The binder covers a patch of the target where a helix and the loops beside it meet. An exposed tryptophan and small nonpolar residues lie at its centre, with lysines and a glutamate around them. The target is the thioredoxin domain of the thiol:disulfide interchange protein DsbD from Haemophilus influenzae, a membrane protein that passes reducing equivalents to the periplasm.

Target sequence: TTTQSAVENMPVSQVKFKQIKNTEELDRTLAENPHSIAMLDLYADWCVACKEFEKLTFSDPQVQQQFQNILLLQVNMTKNSPENKALMERFNVMGLPTILFFDQQNNEIQGSRVTGFMDADAFSNWLKALH

Starting binder, a 66-residue minibinder: SEDEFLAEIMEDLLKALEKLREEFPADPRERLEKMSKMTPEERRQFLRNIRRNEEALARLRRRRAQ

Predicted complex (target, then binder):
């Protein structure tokens, strides 16, 4: 609508991800989520596919628009720490990139997990389908 | 500029690739030695990470060729 036009003419600010360190912090943060959806991005410094997502998909204005209504969380999985192992085990994560989505009851939304690259159009549509 | 933006993206990707090669050696002998110290679950995760990142590299090569 008309407000959409005004937003489209301005640079879209890159939405900040909240860094979390362990399962306890994740649970607390999800419990305080003001949005209907939360997204947990598991990434690592060695993960080229994760960087591809960041540079080519997350940065896109269309995706950034969708991010405005999502609680955005990240976990840096570079090191194989006990905390990182606990997160991998809790969610049965089999490798990176992995993106998890949680509903209003803080349960993982079935069938929503992203484990491979999506371009901006595909990822934007994925996000829309979660609502 | 567009050239500066593309150079910055490539620099970040090259840094990640350098770290990827350290964590996931391309040389089969080094890879096998590293895997010999892992649990079965760790080996499966290791191999999946290799595959995912090789797929990313293949996509980036195709993008560059266009």
């Amino acid at each position: 609508t008309t407000t959409q036009s005004a937003v489209e003419n301005m640079p879209v600010s890159q939405v900040k991800f909240k860094q979390i360190k362990n399962t306890e912090e994740l649970d607390r943060t999800l419990a305080e989520n003001p949005h209907s959806i939360a997204m947990l991005d598991l990434y690592a410094d060695w993960c080229v596919a994760c960087k591809e997502f960041e540079k080519l998909t997350f940065s896109d204005p269309q995706v950034q628009q969708q991010f405005q209504n999502i609680l955005l969380l990240q976990v840096n999985m570079t090191k194989n720490s006990p905390e990182n192992k606990a997160l991998m085990e809790r969610f049965n994560v089999m490798g990176l990139p992995t993106i998890l989505f949680f509903d209003q009851q803080n349960n993982e939304i079935q069938g929503s997990r992203v484990t491979g690259f999506m371009d901006a159009d595909a990822f934007s549509n994925w996000l829309k389908a979660l609502h | 500029s567009e050239d500066e933006f593309l150079a910055e993206i490539m620099e970040d990707l090259l840094k990640a690739l350098e770290k990827l090669r350290e964590e996931f050696p391309a040389d089969p002998r080094e890879r096998l030695e590293k895997m010999s110290k892992m649990t079965p679950e760790e080996r499966r995760q290791f191999l999946r990470n290799i595959r995912r990142n090789e797929e990313a590299l293949a996509r980036l090569r195709r993008r560059r060729a266009q």

Structures and binding outcomes here are all computed, not measured, so experiments could give a different picture.

In the starting model, helices 1 and 3 of the binder lie on this patch. From helix 1, L20 and E23 touch target W46, L13 touches target K51, and D12 forms a salt bridge with target K55. From helix 3, N53 hydrogen-bonds to the target backbone at V48 and A49, N49 does so at L96 and Q45 at V93, while R59 pairs with target E52. Each variant below is compared with the reference, meaning the best design so far, which at first is the starting binder.

## N53F

The first variant carries N to F at position 53, in the middle of helix 3. In the reference, the N53 side chain hydrogen-bonds to the target backbone at V48 and A49. Following this mutation, the binder–target complex is predicted to show severely impaired binding, and the reference stays as it was. The model finds no reliable placement for F53, so no new contacts can be read. A likely reason is that phenylalanine is bulkier than asparagine and cannot form its side-chain hydrogen bonds.

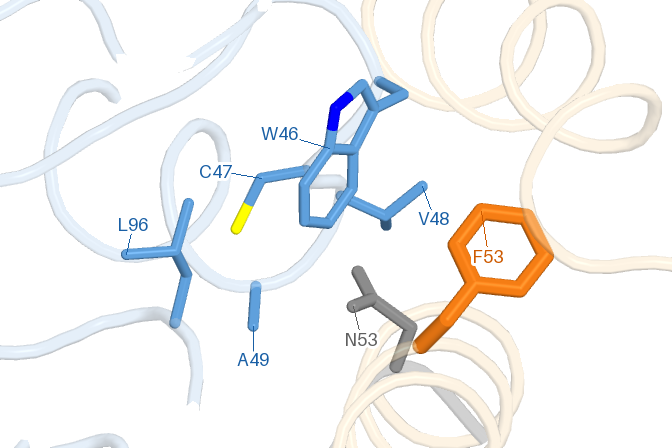
Binder N53 (gray) and its replacement F53 (orange), laid onto the earlier design's pose, beside target residues W46, C47, V48, A49 and L96 (blue). Throughout, dashed lines are the polar contacts of just the one model drawn; the discussion ignores those that don't recur across predictions.

## L20E

This variant carries L to E at position 20, near the end of helix 1, where L20 rests against target W46. Under this mutation, the predicted affinity of the binder moves downward, and the reference is retained. E20 has only marginal contact with W46. Elsewhere, I9 gains target L56, L13 gains target V48, and one hydrogen bond of N53 moves from the backbone of A49 to that of W46. These gains do not offset the loss in the prediction, perhaps because a charged side chain suits the face of a tryptophan less well than a nonpolar one.

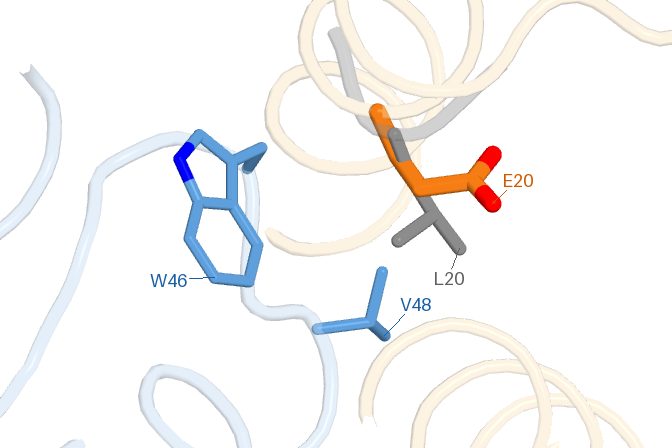
L to E at binder position 20, shown with target W46 and V48.

## I9M and L13K

Two mutations on helix 1 are made together: I to M at position 9 and L to K at position 13. In the reference, I9 lies against target K55 and L13 against target K51. With the reference as the baseline, the pair is predicted to lower affinity for the target sharply, and neither mutation is kept. Neither new side chain is placed reliably, so the contacts offer no direct explanation. One plausible factor is repulsion between K13 and the nearby target lysines, but the two mutations are not separated here.

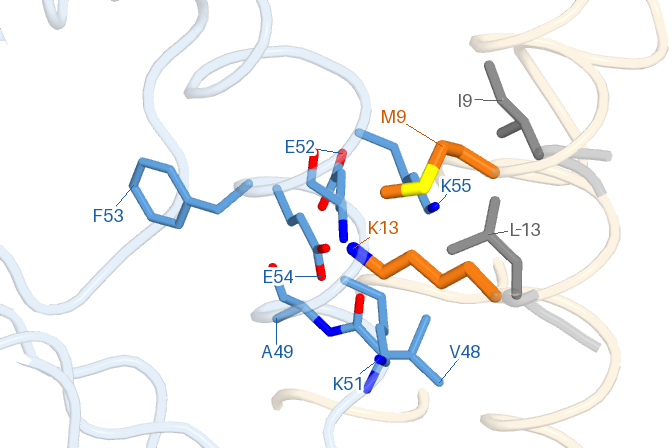
I to M at position 9 and L to K at position 13 of the binder, laid onto the earlier design's pose, with target V48, A49, K51, E52, F53, E54 and K55.

## E41A and L60Y

This variant combines E to A at position 41 with L to Y at position 60, both on helix 3. E41 has no steady contact with the target, and L60 only grazes target V48 and E52. For this variant, predicted binding to the target probably persists essentially unchanged, and the reference is kept. A41 and Y60 make no steady contact either. Other residues rearrange: L20 loses target W46, while R52 gains target P97. The small contribution of both original side chains is consistent with the flat result, although opposing effects could also cancel.

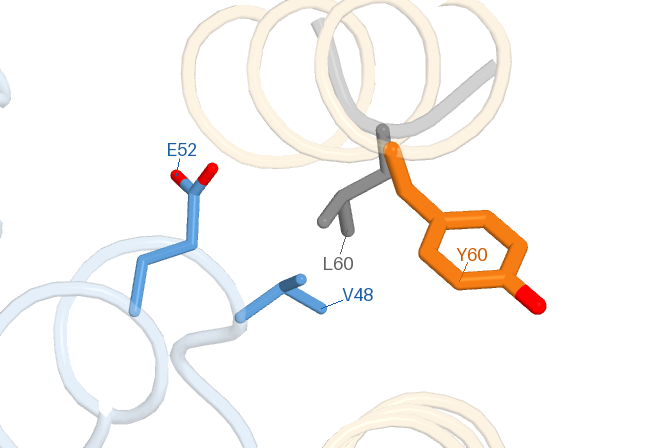
L to Y at binder position 60, near target V48 and E52.

## R52N

Here R becomes N at position 52 on helix 3, where the R52 side chain hydrogen-bonds to the backbone of target T115. Following this mutation, the binder–target complex is predicted to show improved binding, and N52 is carried into the new reference. The N52 side chain now hydrogen-bonds to the backbone of target L96 instead. E42 gains a salt bridge with target K85 and Q45 reaches target M88, while A16 loses V48 and R48 loses M94. The shorter, uncharged side chain may suit this loop better than arginine.

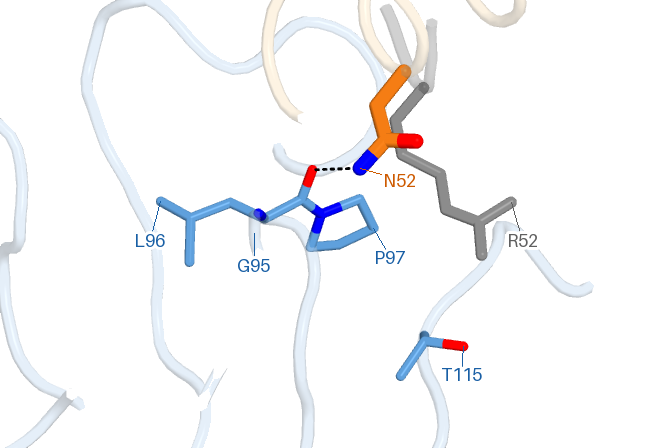
R to N at binder position 52, with target G95, L96, P97 and T115.

## L20A

Position 20 changes again, now from L to A. L20 contacts target W46 in the reference. Under this mutation, the predicted affinity of the binder moves upward, and A20 joins N52 in the reference. A20 still touches W46. Around it, L13 now reaches target K51 and E52 and A16 regains V48, while F5 loses L56 and L57 loses V48. Together with the L20E result, this suggests that a small nonpolar side chain is well suited to lie beside W46, whereas a charged one is not.

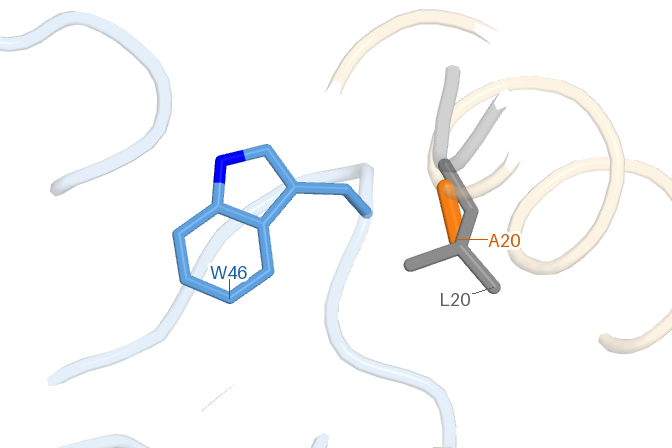
L to A at binder position 20, beside target W46.

## L13F

L is replaced by F at position 13 on helix 1. L13 packs against target K51 and E52 in the reference. With the reference as the baseline, this mutation is predicted to keep affinity for the target about level, and it is not carried forward. F13 retains both contacts and adds V48, but I9 loses L56 and L17 loses V48. The larger aromatic side chain appears to gain surface locally while its neighbours give some up, which may explain the balance.

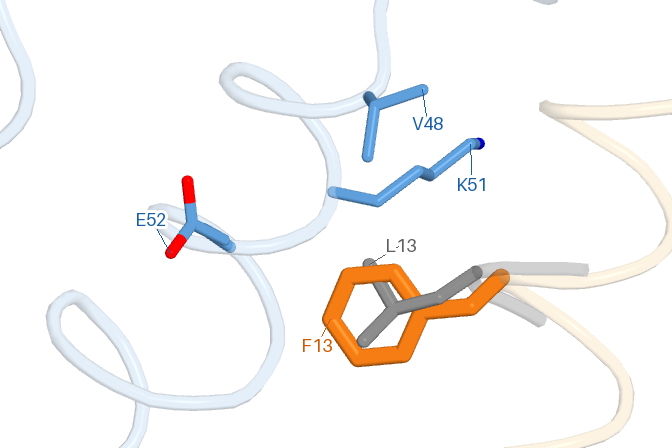
L to F at binder position 13, with target V48, K51 and E52.

## E23D

This variant shortens an acidic residue, E to D at position 23, at the end of helix 1. E23 contacts target W46 in the reference. For this variant, predicted binding to the target probably deteriorates, and E23 stays. D23 hardly reaches W46. The charge is the same in both residues, so the shorter reach of aspartate is the likely reason.

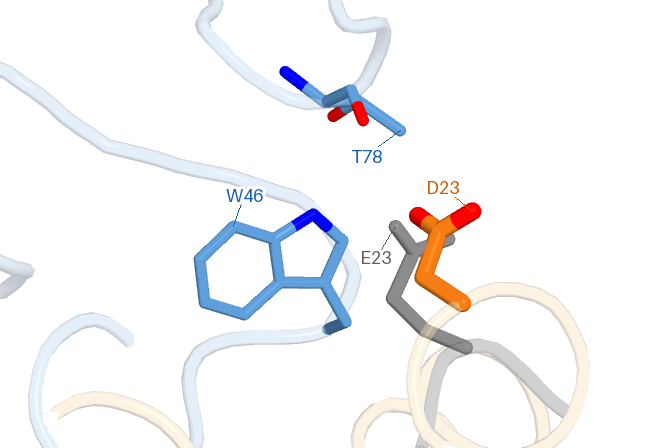
E to D at binder position 23, near target W46 and T78.

## A56L and L60I

Two nonpolar side chains on helix 3 change together: A to L at position 56 and L to I at position 60. A56 sits against target V48 and A49, and L60 only brushes V48 and E52. Following these mutations, the binder–target complex is predicted to show impaired binding, and both are dropped. L56 of the binder touches target V48 and E52 but no longer A49, and I60 has no steady contact. The whole binder shifts, and K19 loses target D45 and W46. The larger leucine may be too bulky for the space that A56 fills, though the pair leaves this unproven.

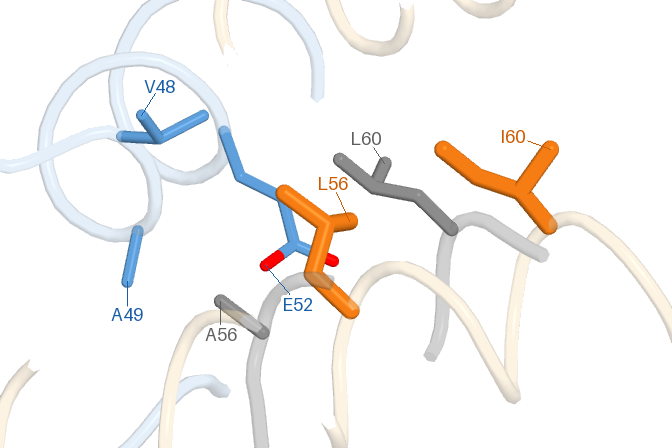
A to L at position 56 and L to I at position 60 of the binder, with target V48, A49 and E52.

## R63K

R becomes K at position 63, near the end of helix 3. R63 forms a salt bridge with target E52 in the reference. Under this mutation, the predicted affinity of the binder hardly moves, and the reference is unchanged. K63 loses the salt bridge and only skims target L56, while E42 gains a hydrogen bond to target N80. Since R59 also pairs with E52 in the reference, the contribution of R63 may be largely redundant.

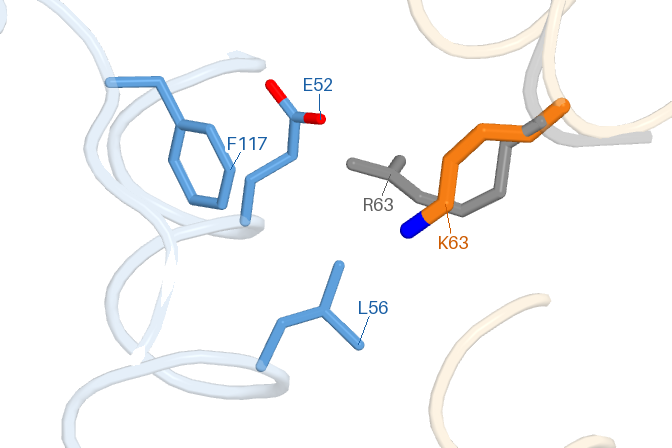
R to K at binder position 63, with target E52, L56 and F117.

## E42G

This variant removes a side chain, E to G at position 42 on helix 3. E42 forms a salt bridge with target K85. With the reference as the baseline, the mutation is predicted to keep affinity for the target about the same, and it is not adopted. G42 has no steady contact. The salt bridge therefore seems to add little in the model, perhaps because charged pairs at an exposed edge compete with water.

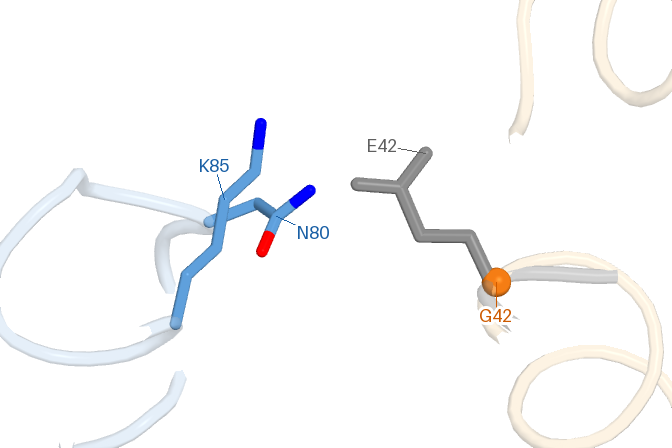
E to G at binder position 42, near target N80 and K85.

## N49Y

N becomes Y at position 49 on helix 3. N49 rests against target W46 and hydrogen-bonds through its side chain to the backbone of target L96. For this variant, predicted binding to the target probably deteriorates severely, and N49 is retained. Y49 touches W46, G95 and L96, but the hydrogen bond is gone, and Q45 loses target M88 and M94. More contact from the aromatic ring does not compensate, which suggests that the compact polar side chain matters here.

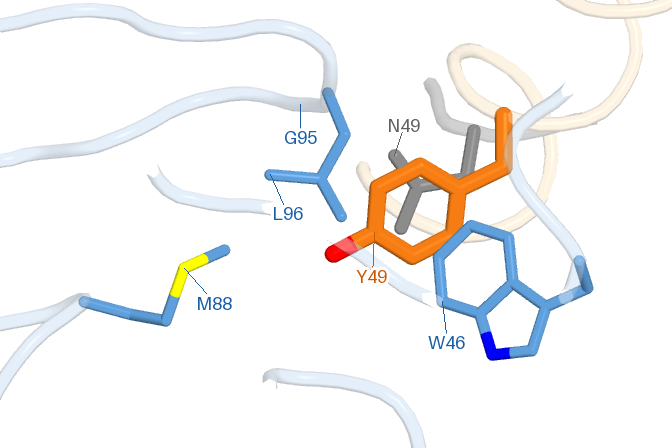
N to Y at binder position 49, with target W46, M88, G95 and L96.

## L13F and R51E

L to F at position 13 returns, now paired with R to E at position 51 on helix 3. L13 packs against target K51 and E52, while R51 has no steady contact with the target. Following these mutations, the binder–target complex is predicted to show improved binding, and both enter the reference. F13 covers target V48, K51, E52 and K55. F5 regains L56, L17 gains W46 and E23 gains T78, while D12 loses its contact and salt bridge with K55. E51 still touches nothing steadily. L13F alone left the prediction level, so the gain appears only with R51E present, but R51E is not tested alone and the contacts do not explain its role.

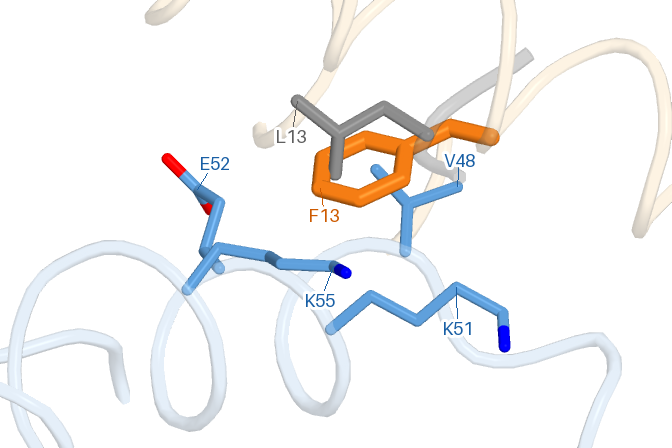
L to F at binder position 13, with target V48, K51, E52 and K55.

## L17E and Q45A

This variant joins L to E at position 17 on helix 1 with Q to A at position 45 on helix 3. L17 packs against target W46 and V48. Q45 touches M88 and M94 and hydrogen-bonds through its side chain to the backbone of V93. Under these mutations, the predicted affinity of the binder moves downward, and neither is kept. E17 barely meets V48, and A45 only grazes M94 and G95. D12 recovers its salt bridge with K55, but this is not enough. Losing nonpolar contact at one site and a hydrogen bond at the other could both contribute, and their shares cannot be separated.

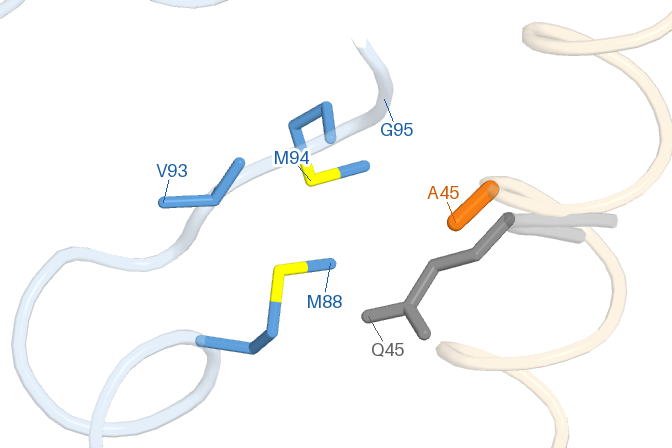
Q to A at binder position 45, with target M88, V93, M94 and G95.

## E23D and N49Q

E to D at position 23 is now combined with N to Q at position 49. E23 contacts target T78 and K79, with a salt bridge to K79, and N49 contacts W46 and hydrogen-bonds to the backbone of L96. With the reference as the baseline, the pair is predicted to lower affinity for the target sharply, and both are rejected. D23 turns to W46 and loses K79. Q49 keeps the W46 contact and the L96 hydrogen bond, so its own contacts do not explain the size of the drop. E23D alone was already unfavorable, and the added length of Q49 may also disturb the fit.

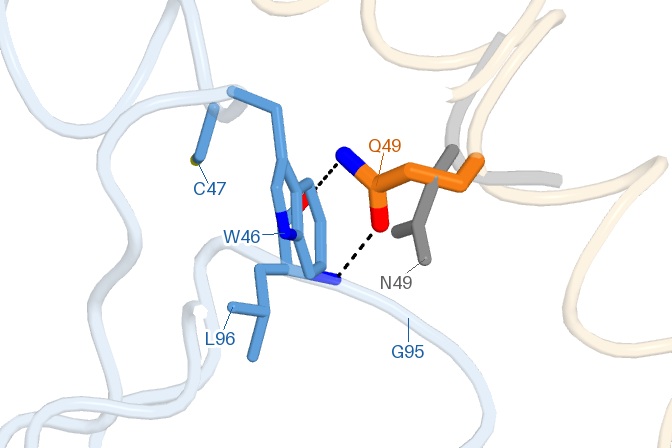
N to Q at binder position 49, with target W46, C47, G95 and L96.

## R59M

R is replaced by M at position 59 on helix 3. R59 forms a salt bridge with target E52 and packs against target F117. For this variant, predicted binding to the target probably deteriorates severely, and R59 remains. M59 barely touches E52, and I9 loses both K55 and L56. Methionine is uncharged and cannot pair with the glutamate, which is a likely part of the cause.

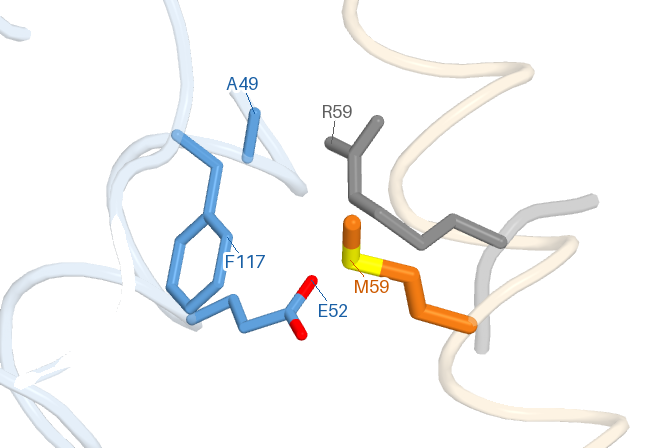
R to M at binder position 59, with target A49, E52 and F117.

## Overall best design

The best design is the reference with L13F, L20A, R51E and R52N. It is predicted to bind far better than the starting binder.

Final binder sequence: SEDEFLAEIMEDFLKALEKAREEFPADPRERLEKMSKMTPEERRQFLRNIENNEEALARLRRRRAQ

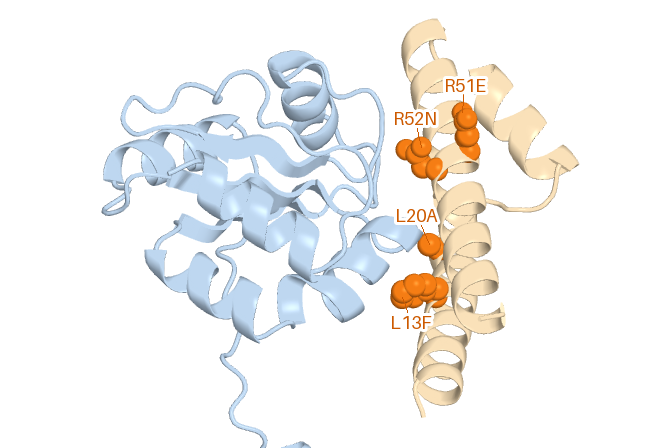
The whole final complex, with the target in pale blue, the binder in pale orange, and the side chains that differ from the start as orange spheres.

## What this target wants from a binder

The predictions favor a helix 3 that meets the target backbone with compact polar side chains. Asparagine does this at positions 49, 52 and 53, reaching the backbone around W46, V48 and L96. Aromatic replacements at 49 and 53 are strongly disfavored, and a longer glutamine at 49 fares badly alongside E23D. Q45 probably helps in the same way at V93, although it was tested only together with L17E. An arginine at 59 is favored opposite target E52 and F117.

On helix 1, the predictions favor nonpolar contact around W46, V48 and the lysine-bearing helix. Alanine suits position 20, where glutamate does not. Phenylalanine at 13 is acceptable alone and part of a gain with R51E, while lysine there, tested only with I9M, accompanies a large loss. L17 is best left nonpolar, with the doubt that its test also changed Q45. At position 23, glutamate is favored over the shorter aspartate.

Not every contact matters equally. The salt bridges of E42 and R63 can be lost with little predicted cost, so added charge at the rim is a weaker goal than a good fit at the centre. The predictions advise against bulk where N49 and N53 sit, and perhaps at A56, and against a charge facing W46.